The target is a BrnT family toxin.

Target sequence: MELEWDETKRQWTLENRQLDFADVAFIDRASLVSEQDTRQDYGEVRFSSFAYLRGRLINFCWTPRAGGMRIFSMRKANDRERKKYQTR

Starting minibinder: QFKLNEPGTYKYKDSIVTYMYDKEEGQISIASKDPKAIQKLLEELGIKLIPSPDISEEEVEKLLGEEIKEDYVVPATTKDGEKVDVVIQRQQ

The two are predicted to dock like this:
Amino acid sequence: MELEWDETKRQWTLENRQLDFADVAFIDRASLVSEQDTRQDYGEVRFSSFAYLRGRLINFCWTPRAGGMRIFSMRKANDRERKKYQTR
Amino acid sequence: QFKLNEPGTYKYKDSIVTYMYDKEEGQISIASKDPKAIQKLLEELGIKLIPSPDISEEEVEKLLGEEIKEDYVVPATTKDGEKVDVVIQRQQ
Repeated sequence: MELEWDETKRQWTLENRQLDFADVAFIDRASLVSEQDTRQDYGEVRFSSFAYLRGRLINFCWTPRAGGMRIFSMRKANDRERKKYQTR
Repeated sequence: QFKLNEPGTYKYKDSIVTYMYDKEEGQISIASKDPKAIQKLLEELGIKLIPSPDISEEEVEKLLGEEIKEDYVVPATTKDGEKVDVVIQRQQ
């Protein structure tokens, strides 16, 4: 599976959030919860997913691409999102 | 002065706000500990925050004028009427 991203966004996220888009390859797949992201008309199918990465619940937004996925963003879940995830 | 789809910085008085305006995702990411600087940045970008089931009108008002107490994801509209999310990460 190939991962792709905008390298400037990856570096910004690494510097400002201490999260690396490449680490999507290492999420706990059993914890993965995904919803289709319909907040906008993106012209393509997009997903917002939560999963644990090294014991921390994170969110990442992505879309399918030939041979893999494109990562648009990655961040820590906030307190509300952790609570919702834990009581789902 | 504000770069779309690239990282940037915004200065308000003695505060520096680091941001990324991502048109591809419809997201504006902001890293700061100064809520007034965030408010001024959003005003300069023409971004209006929208209360939602996950963040009330009262909470939006506190975010724009008070201390940043956690990370936030807030629906918003651009001045062109497009929907975006504003993601605010509390700076340490």

All structures and outcomes here are a model's predictions, plausible but not confirmed by measurement.

The first variant carries E25Y and outperforms the starting design in silico. In a binder loop, Glu25 rests only against the target's Phe72. Tyr25 keeps that contact, extends to target Arg39, Cys61 and Ser73, and hydrogen-bonds through its backbone to Arg39, as does the neighbouring binder Gly26. The ring probably covers this partly nonpolar patch better than a carboxylate can. This variant becomes the incumbent.

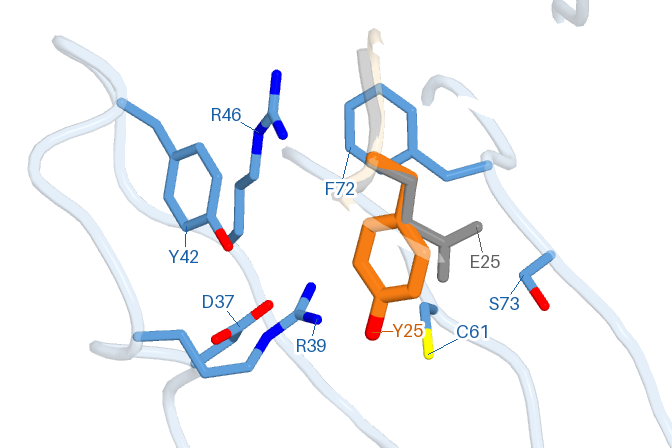
E25Y, with the old side chain gray, the new one orange, and target residues including Arg39, Cys61 and Phe72 blue. Only one of the repeated predictions is pictured each time, with dashes for its possible hydrogen bonds; the text goes by what most predictions agree on, which may be fewer bonds.

Combining M20F with the reversion Y25E is predicted to bind much more weakly than the incumbent. On the binder's second strand, Phe20 adds target Thr8 to methionine's contacts with Lys9 and Trp12. Glu25 gives up target Arg39 and Cys61 and pairs with Lys9, while binder Glu24 loses its salt bridges to Lys9 and Arg70. Losing the tyrosine probably explains at least part of the drop.

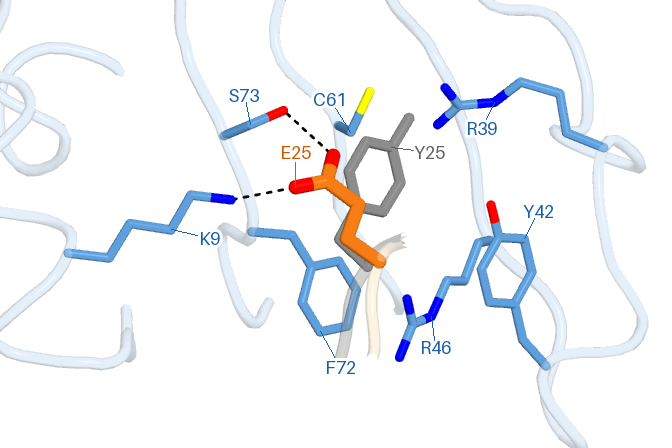
Y25E among target residues including Lys9, Arg39, Tyr42 and Phe72.

With Y72M, predicted binding is about unchanged, and the incumbent stays. Tyr72, on the binder's fourth strand, only grazes target Asn78 and Arg80, and methionine grazes Asn78 alone. Neither the ring nor a salt bridge that disappears between binder Asp54 and target Lys84 seems to matter much.

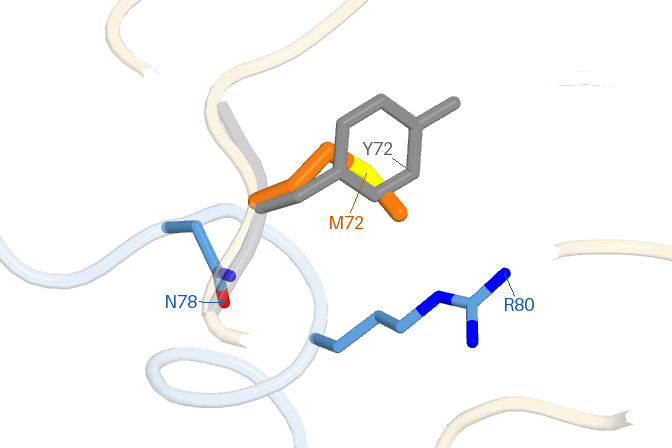
Y72M beside target Asn78 and Arg80.

E24A underperforms the incumbent by a wide margin in silico. The binder's loop residue Glu24 forms salt bridges with target Lys9 and Arg70, lies against Phe72 and makes a backbone hydrogen bond to Arg46. Alanine merely brushes target Tyr42 and Arg46. In this design, the acid appears to hold the loop against a positively charged surface.

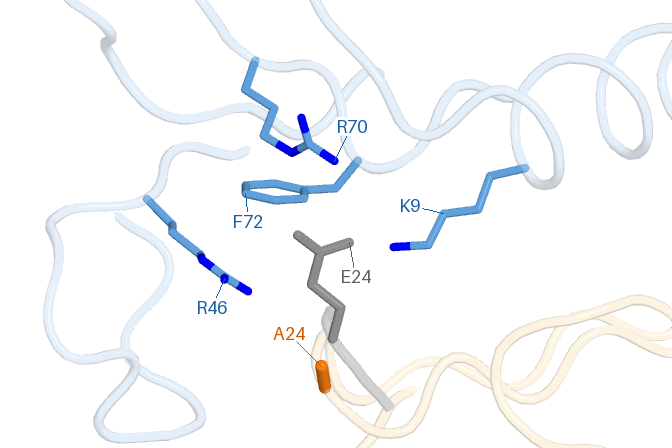
E24A with target Lys9, Arg46, Arg70 and Phe72.

A variant pairing M20F with Q27E is predicted to bind more tightly, and both edits pass into the incumbent. Binder Phe20 again reaches target Thr8 as well as Lys9 and Trp12. On the third strand, binder Glu27 retains glutamine's hydrogen bond to target Ser73 and takes over the Lys9 salt bridge from binder Glu24. Broader packing, a better placed charge or both could be responsible.

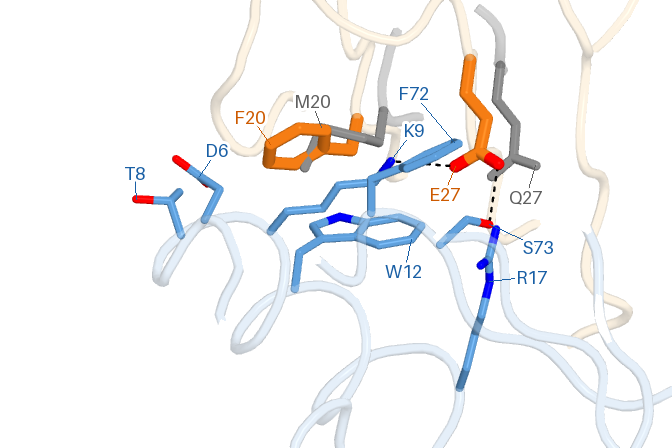
M20F and Q27E with target residues including Thr8, Lys9, Trp12 and Ser73.

Y19V and E27I together weaken predicted binding sharply. Binder position 19 has only glancing contact with target Trp12 as either tyrosine or valine. Ile27 leans on target Phe72 but cannot make glutamate's salt bridge to Lys9 or its hydrogen bond to Ser73, and binder Pro7 comes away from Trp12. The lost polar contacts are a plausible cause, though Y19V may contribute.

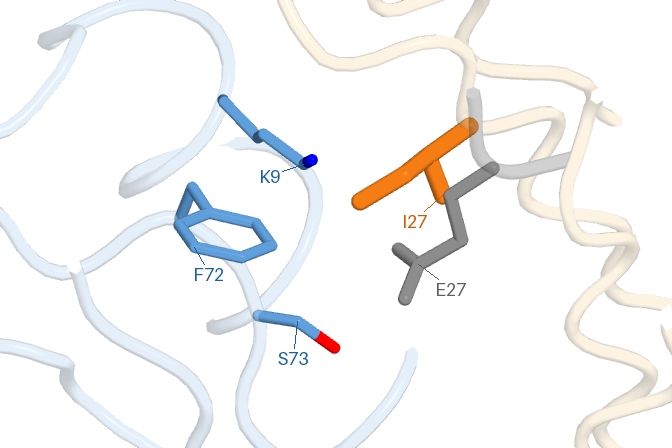
E27I near target Lys9, Phe72 and Ser73.

The variant with E27N and Q91I underperforms the incumbent in silico. The binder adopts a different pose, in which Asn27 lies against target Asn78 and the links to Lys9 and Ser73 are gone. Binder loop position 91 has no lasting contact before or after. A shorter, neutral side chain at 27 may be less able to secure the original arrangement.

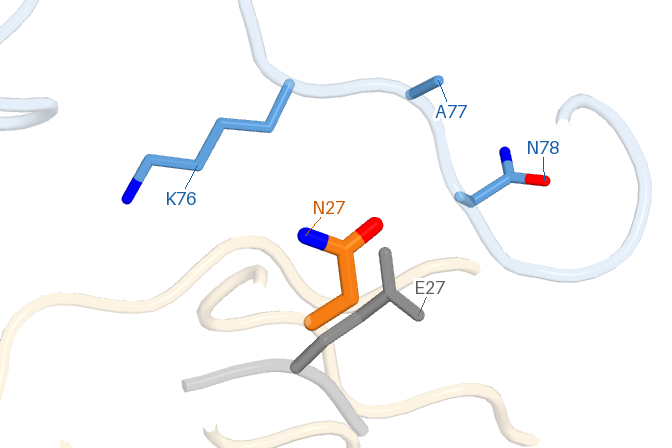
E27N with target Lys76, Ala77 and Asn78, the old binder overlaid on the new pose.

When F20I is combined with S29M, modelled binding is far weaker. Binder Ile20 still meets target Lys9 and Trp12 but loses Thr8. On the third strand, binder Met29 spreads over target Lys9, Trp12 and Arg17, at the cost of serine's hydrogen bond to Arg17. The added bulk apparently does not make up for the missing ring and hydroxyl, whose effects cannot be separated here.

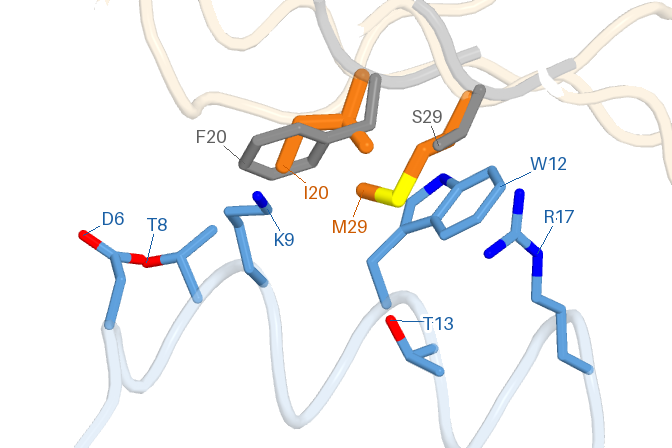
F20I and S29M with target residues including Thr8, Lys9, Trp12 and Arg17.

Y25E with V87I is predicted to bind more weakly than the incumbent. Binder Tyr25 now sits against target Arg46 and Phe72 and hydrogen-bonds to Arg70, whereas glutamate keeps only the Phe72 contact and a backbone bond to Arg46. On the binder's fifth strand, Ile87 presses against target Arg17 and Arg75, which valine hardly reaches. Any benefit there seems outweighed by the loss of tyrosine.

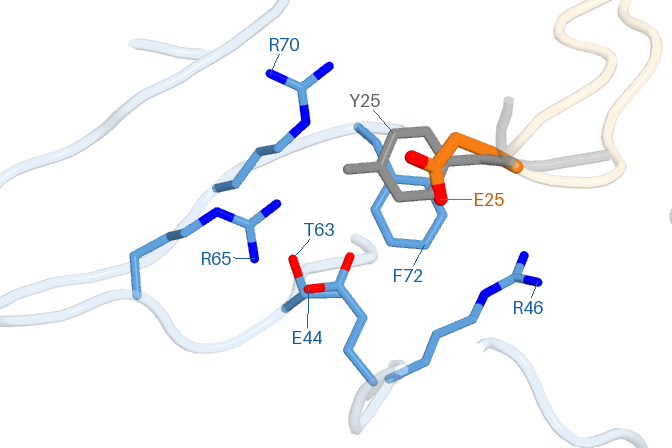
Y25E facing target residues including Arg46, Arg70 and Phe72.

F20E alone greatly underperforms the incumbent in silico. Binder Phe20 lies across target Thr8, Lys9 and Trp12, but with glutamate the model finds no reliable placement for the binder, so new contacts cannot be read. A carboxylate is probably a poor substitute for a nonpolar surface against the tryptophan, even with a lysine nearby.

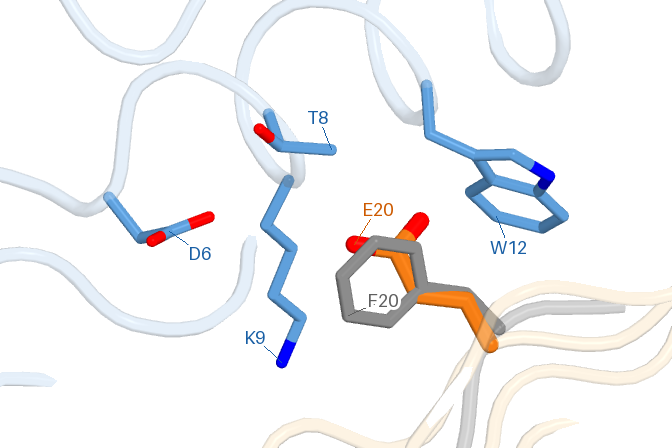
F20E overlaid on the earlier design's pose, with target Asp6, Thr8, Lys9 and Trp12.

For Y12N plus Y25E, the prediction is much weaker binding. Binder Glu25 trades tyrosine's packing against target Arg46 and hydrogen bond to Arg70 for salt bridges with both, but also comes close to the like charge of target Glu44. Binder position 12, on the first strand, stays off the target in both forms, so any effect there is presumably indirect. New salt bridges evidently do not guarantee a better prediction.

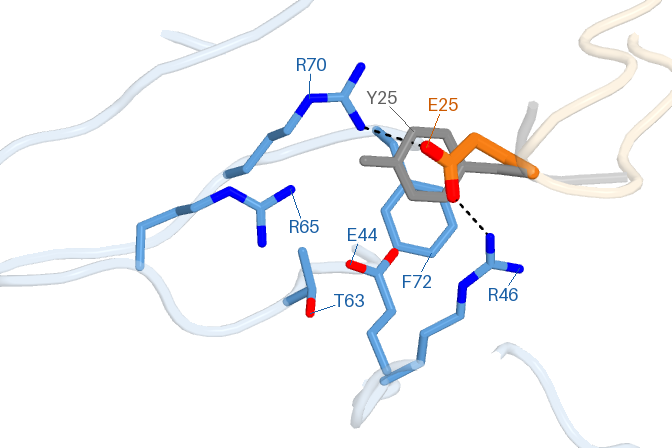
Y25E with target residues including Glu44, Arg46 and Arg70.

T18H together with E27Q falls far behind the incumbent in silico. On the binder's second strand, Thr18 hydrogen-bonds to target Asn16, while histidine finds no steady partner. The pose changes, and binder Gln27 bonds to the backbone of target Lys76 and Ala77, leaving Lys9 and Ser73. Earlier designs keep Gln27 at Ser73, so the lost charge may not be the whole explanation.

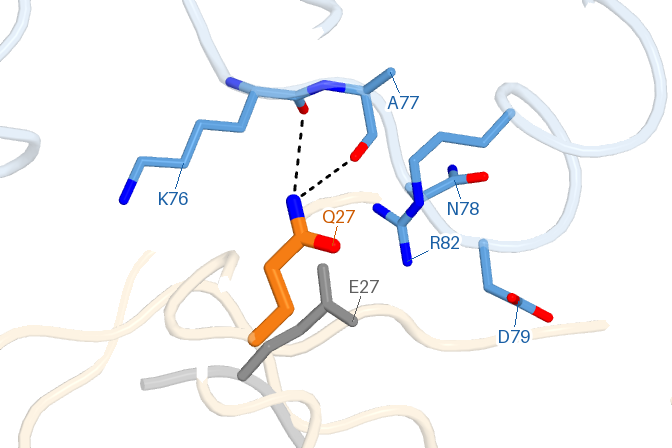
E27Q with target residues including Lys76 and Ala77, the old binder overlaid on the new pose.

T18N together with V87I outperforms the incumbent in silico and replaces it. Binder Asn18 preserves the hydrogen bond to target Asn16, and Ile87 turns valine's faint contact with target Arg17 and Arg75 into close packing. Binder Lys83 loses its backbone bond to target Gln40. Isoleucine's extra carbon plausibly fills space along the arginine side chains, but neither edit is tested alone.

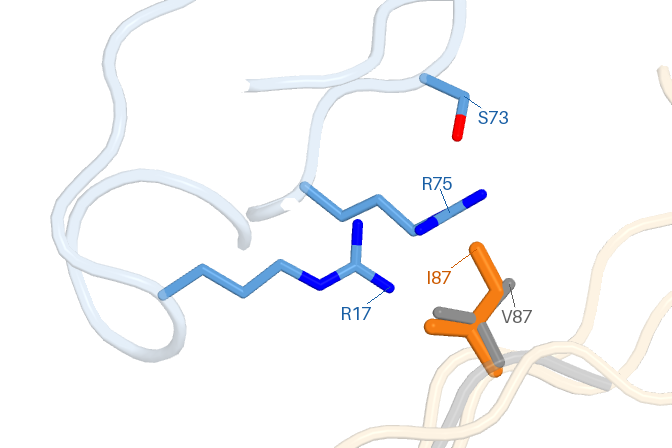
V87I with target Arg17, Ser73 and Arg75.

A variant carrying E24K and E27P is predicted to bind far more weakly. In the incumbent, binder Glu24 only skims target Arg46 and Arg70, while Glu27 engages Lys9 and Ser73. The variant yields no dependable pose. Lysine would bring positive charge to a basic patch, and proline both removes an acid and may distort the strand, so either could be harmful.

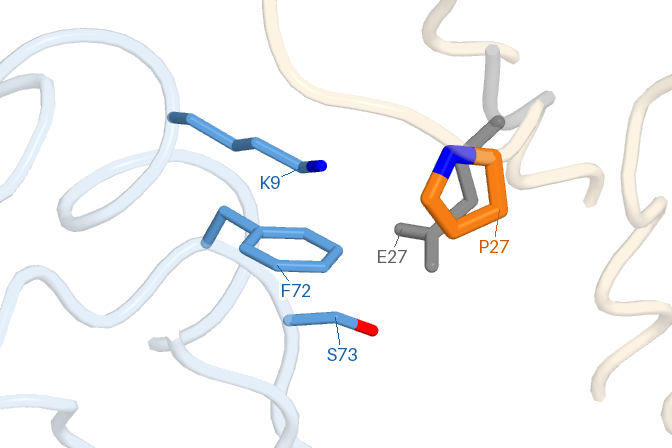
E27P overlaid on the earlier design's pose, with target Lys9, Phe72 and Ser73.

Y19H with E70M underperforms heavily in silico. In the incumbent, the backbone of binder Tyr19 hydrogen-bonds to target Trp12, and binder loop residue Glu70 bonds to the backbone of target Asp79. The edited binder cannot be placed with confidence. Methionine is a poor replacement for a hydrogen-bonding carboxylate, and histidine might alter how the second strand sits, but these remain inferences.

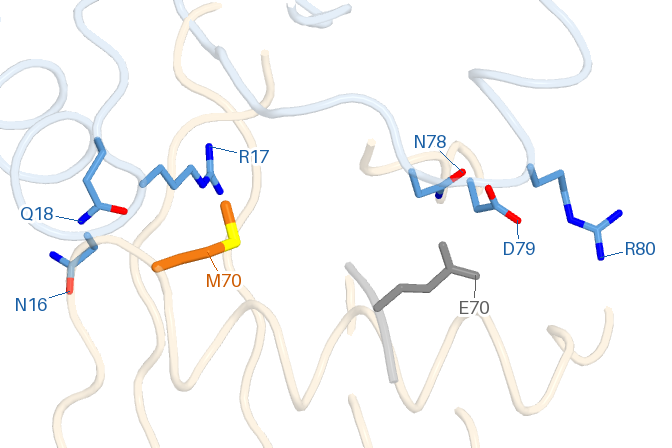
E70M overlaid on the earlier design's pose, with target residues including Asn78, Asp79 and Arg80.

Predicted binding drops steeply with F20E and D85I. Binder Glu20 touches target Lys9 and Trp12 but no longer Thr8, and on the fifth strand Ile85 replaces a salt bridge to target Arg39 with simple packing. As the pose shifts, binder Asn18 and Tyr19 lose their hydrogen bonds to target Asn16 and Trp12. New contacts at binder positions 24 and 25 do not compensate. Since F20E is so costly alone, the share of D85I is unknown.

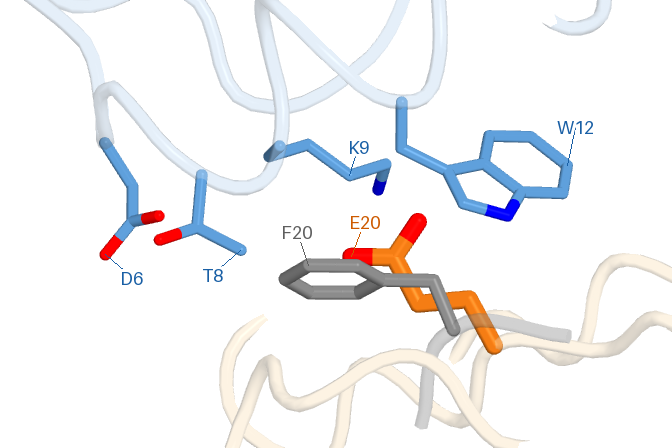
F20E beside target Asp6, Thr8, Lys9 and Trp12.

The combination of Y19Q and E70I is expected to bind much more weakly than the incumbent. Binder Gln19 loses the backbone bond to target Trp12, Ile70 cannot make glutamate's bond to target Asp79, and binder Asp71 releases target Asn78. Binder Glu24 also takes over polar contacts with target Arg46 and Arg70 from Tyr25. These scattered changes suggest a generally poorer fit, which cannot be assigned to one edit.

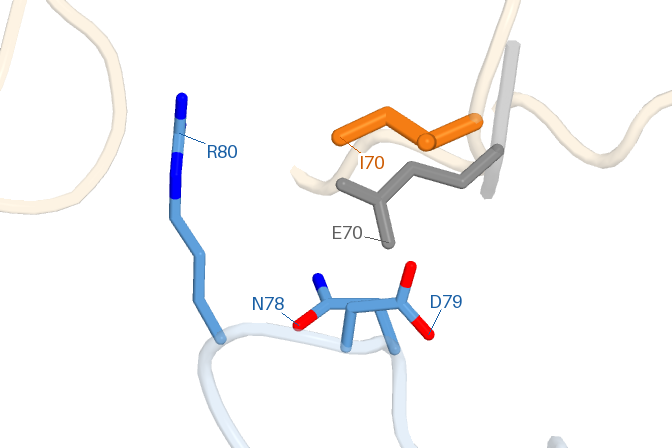
E70I with target Asn78, Asp79 and Arg80.

The best design overall carries T18N, M20F, E25Y, Q27E and V87I. It is predicted to bind far more tightly than the starting design, with a confidently modelled interface.

Final sequence: QFKLNEPGTYKYKDSIVNYFYDKEYGEISIASKDPKAIQKLLEELGIKLIPSPDISEEEVEKLLGEEIKEDYVVPATTKDGEKVDVIIQRQQ

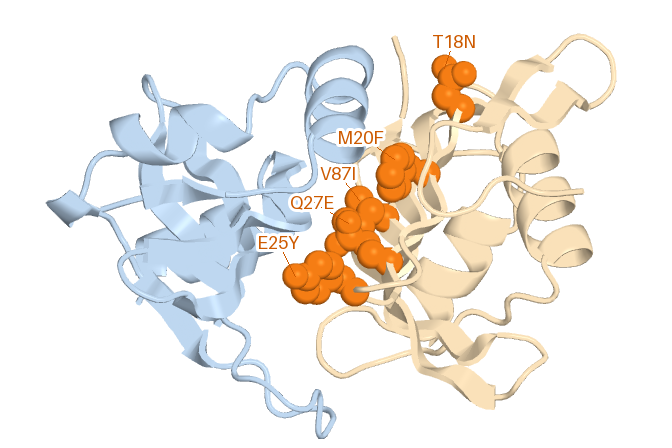
The final complex, with the target pale blue, the binder pale orange and side chains that differ from the start as orange spheres.

The predictions favor aromatic side chains at binder positions 20 and 25. Tyr25 covers target Phe72 and Arg46 and hydrogen-bonds to Arg70, and it is the only gain shown by a single edit. Phe20 spans target Thr8, Lys9 and Trp12, and variants with isoleucine or glutamate there fare much worse. With less direct support, the predictions also favor isoleucine at 87 against target Arg17 and Arg75, and a small polar residue at 18 that reaches target Asn16.

Around this packing, the favored design meets a basic surface with well-placed acids: binder Asp22 and Glu27 at target Lys9, Asp85 at Arg39, and Glu59 at Arg80. It also keeps hydrogen bonds from binder Ser29 to target Arg17, from Glu70 to the Asp79 backbone, and from the Tyr19 backbone to Trp12, although those positions are probed only in paired edits. Binder Glu24 is worth retaining despite its faint final contacts, given the earlier cost of alanine, whereas position 72 tolerates methionine. The predictions disfavor replacing either Phe20 or Tyr25 with an acid, however positive the surroundings, and every variant that trades a polar contact at 24, 27, 29, 70 or 85 for a nonpolar side chain underperforms in silico.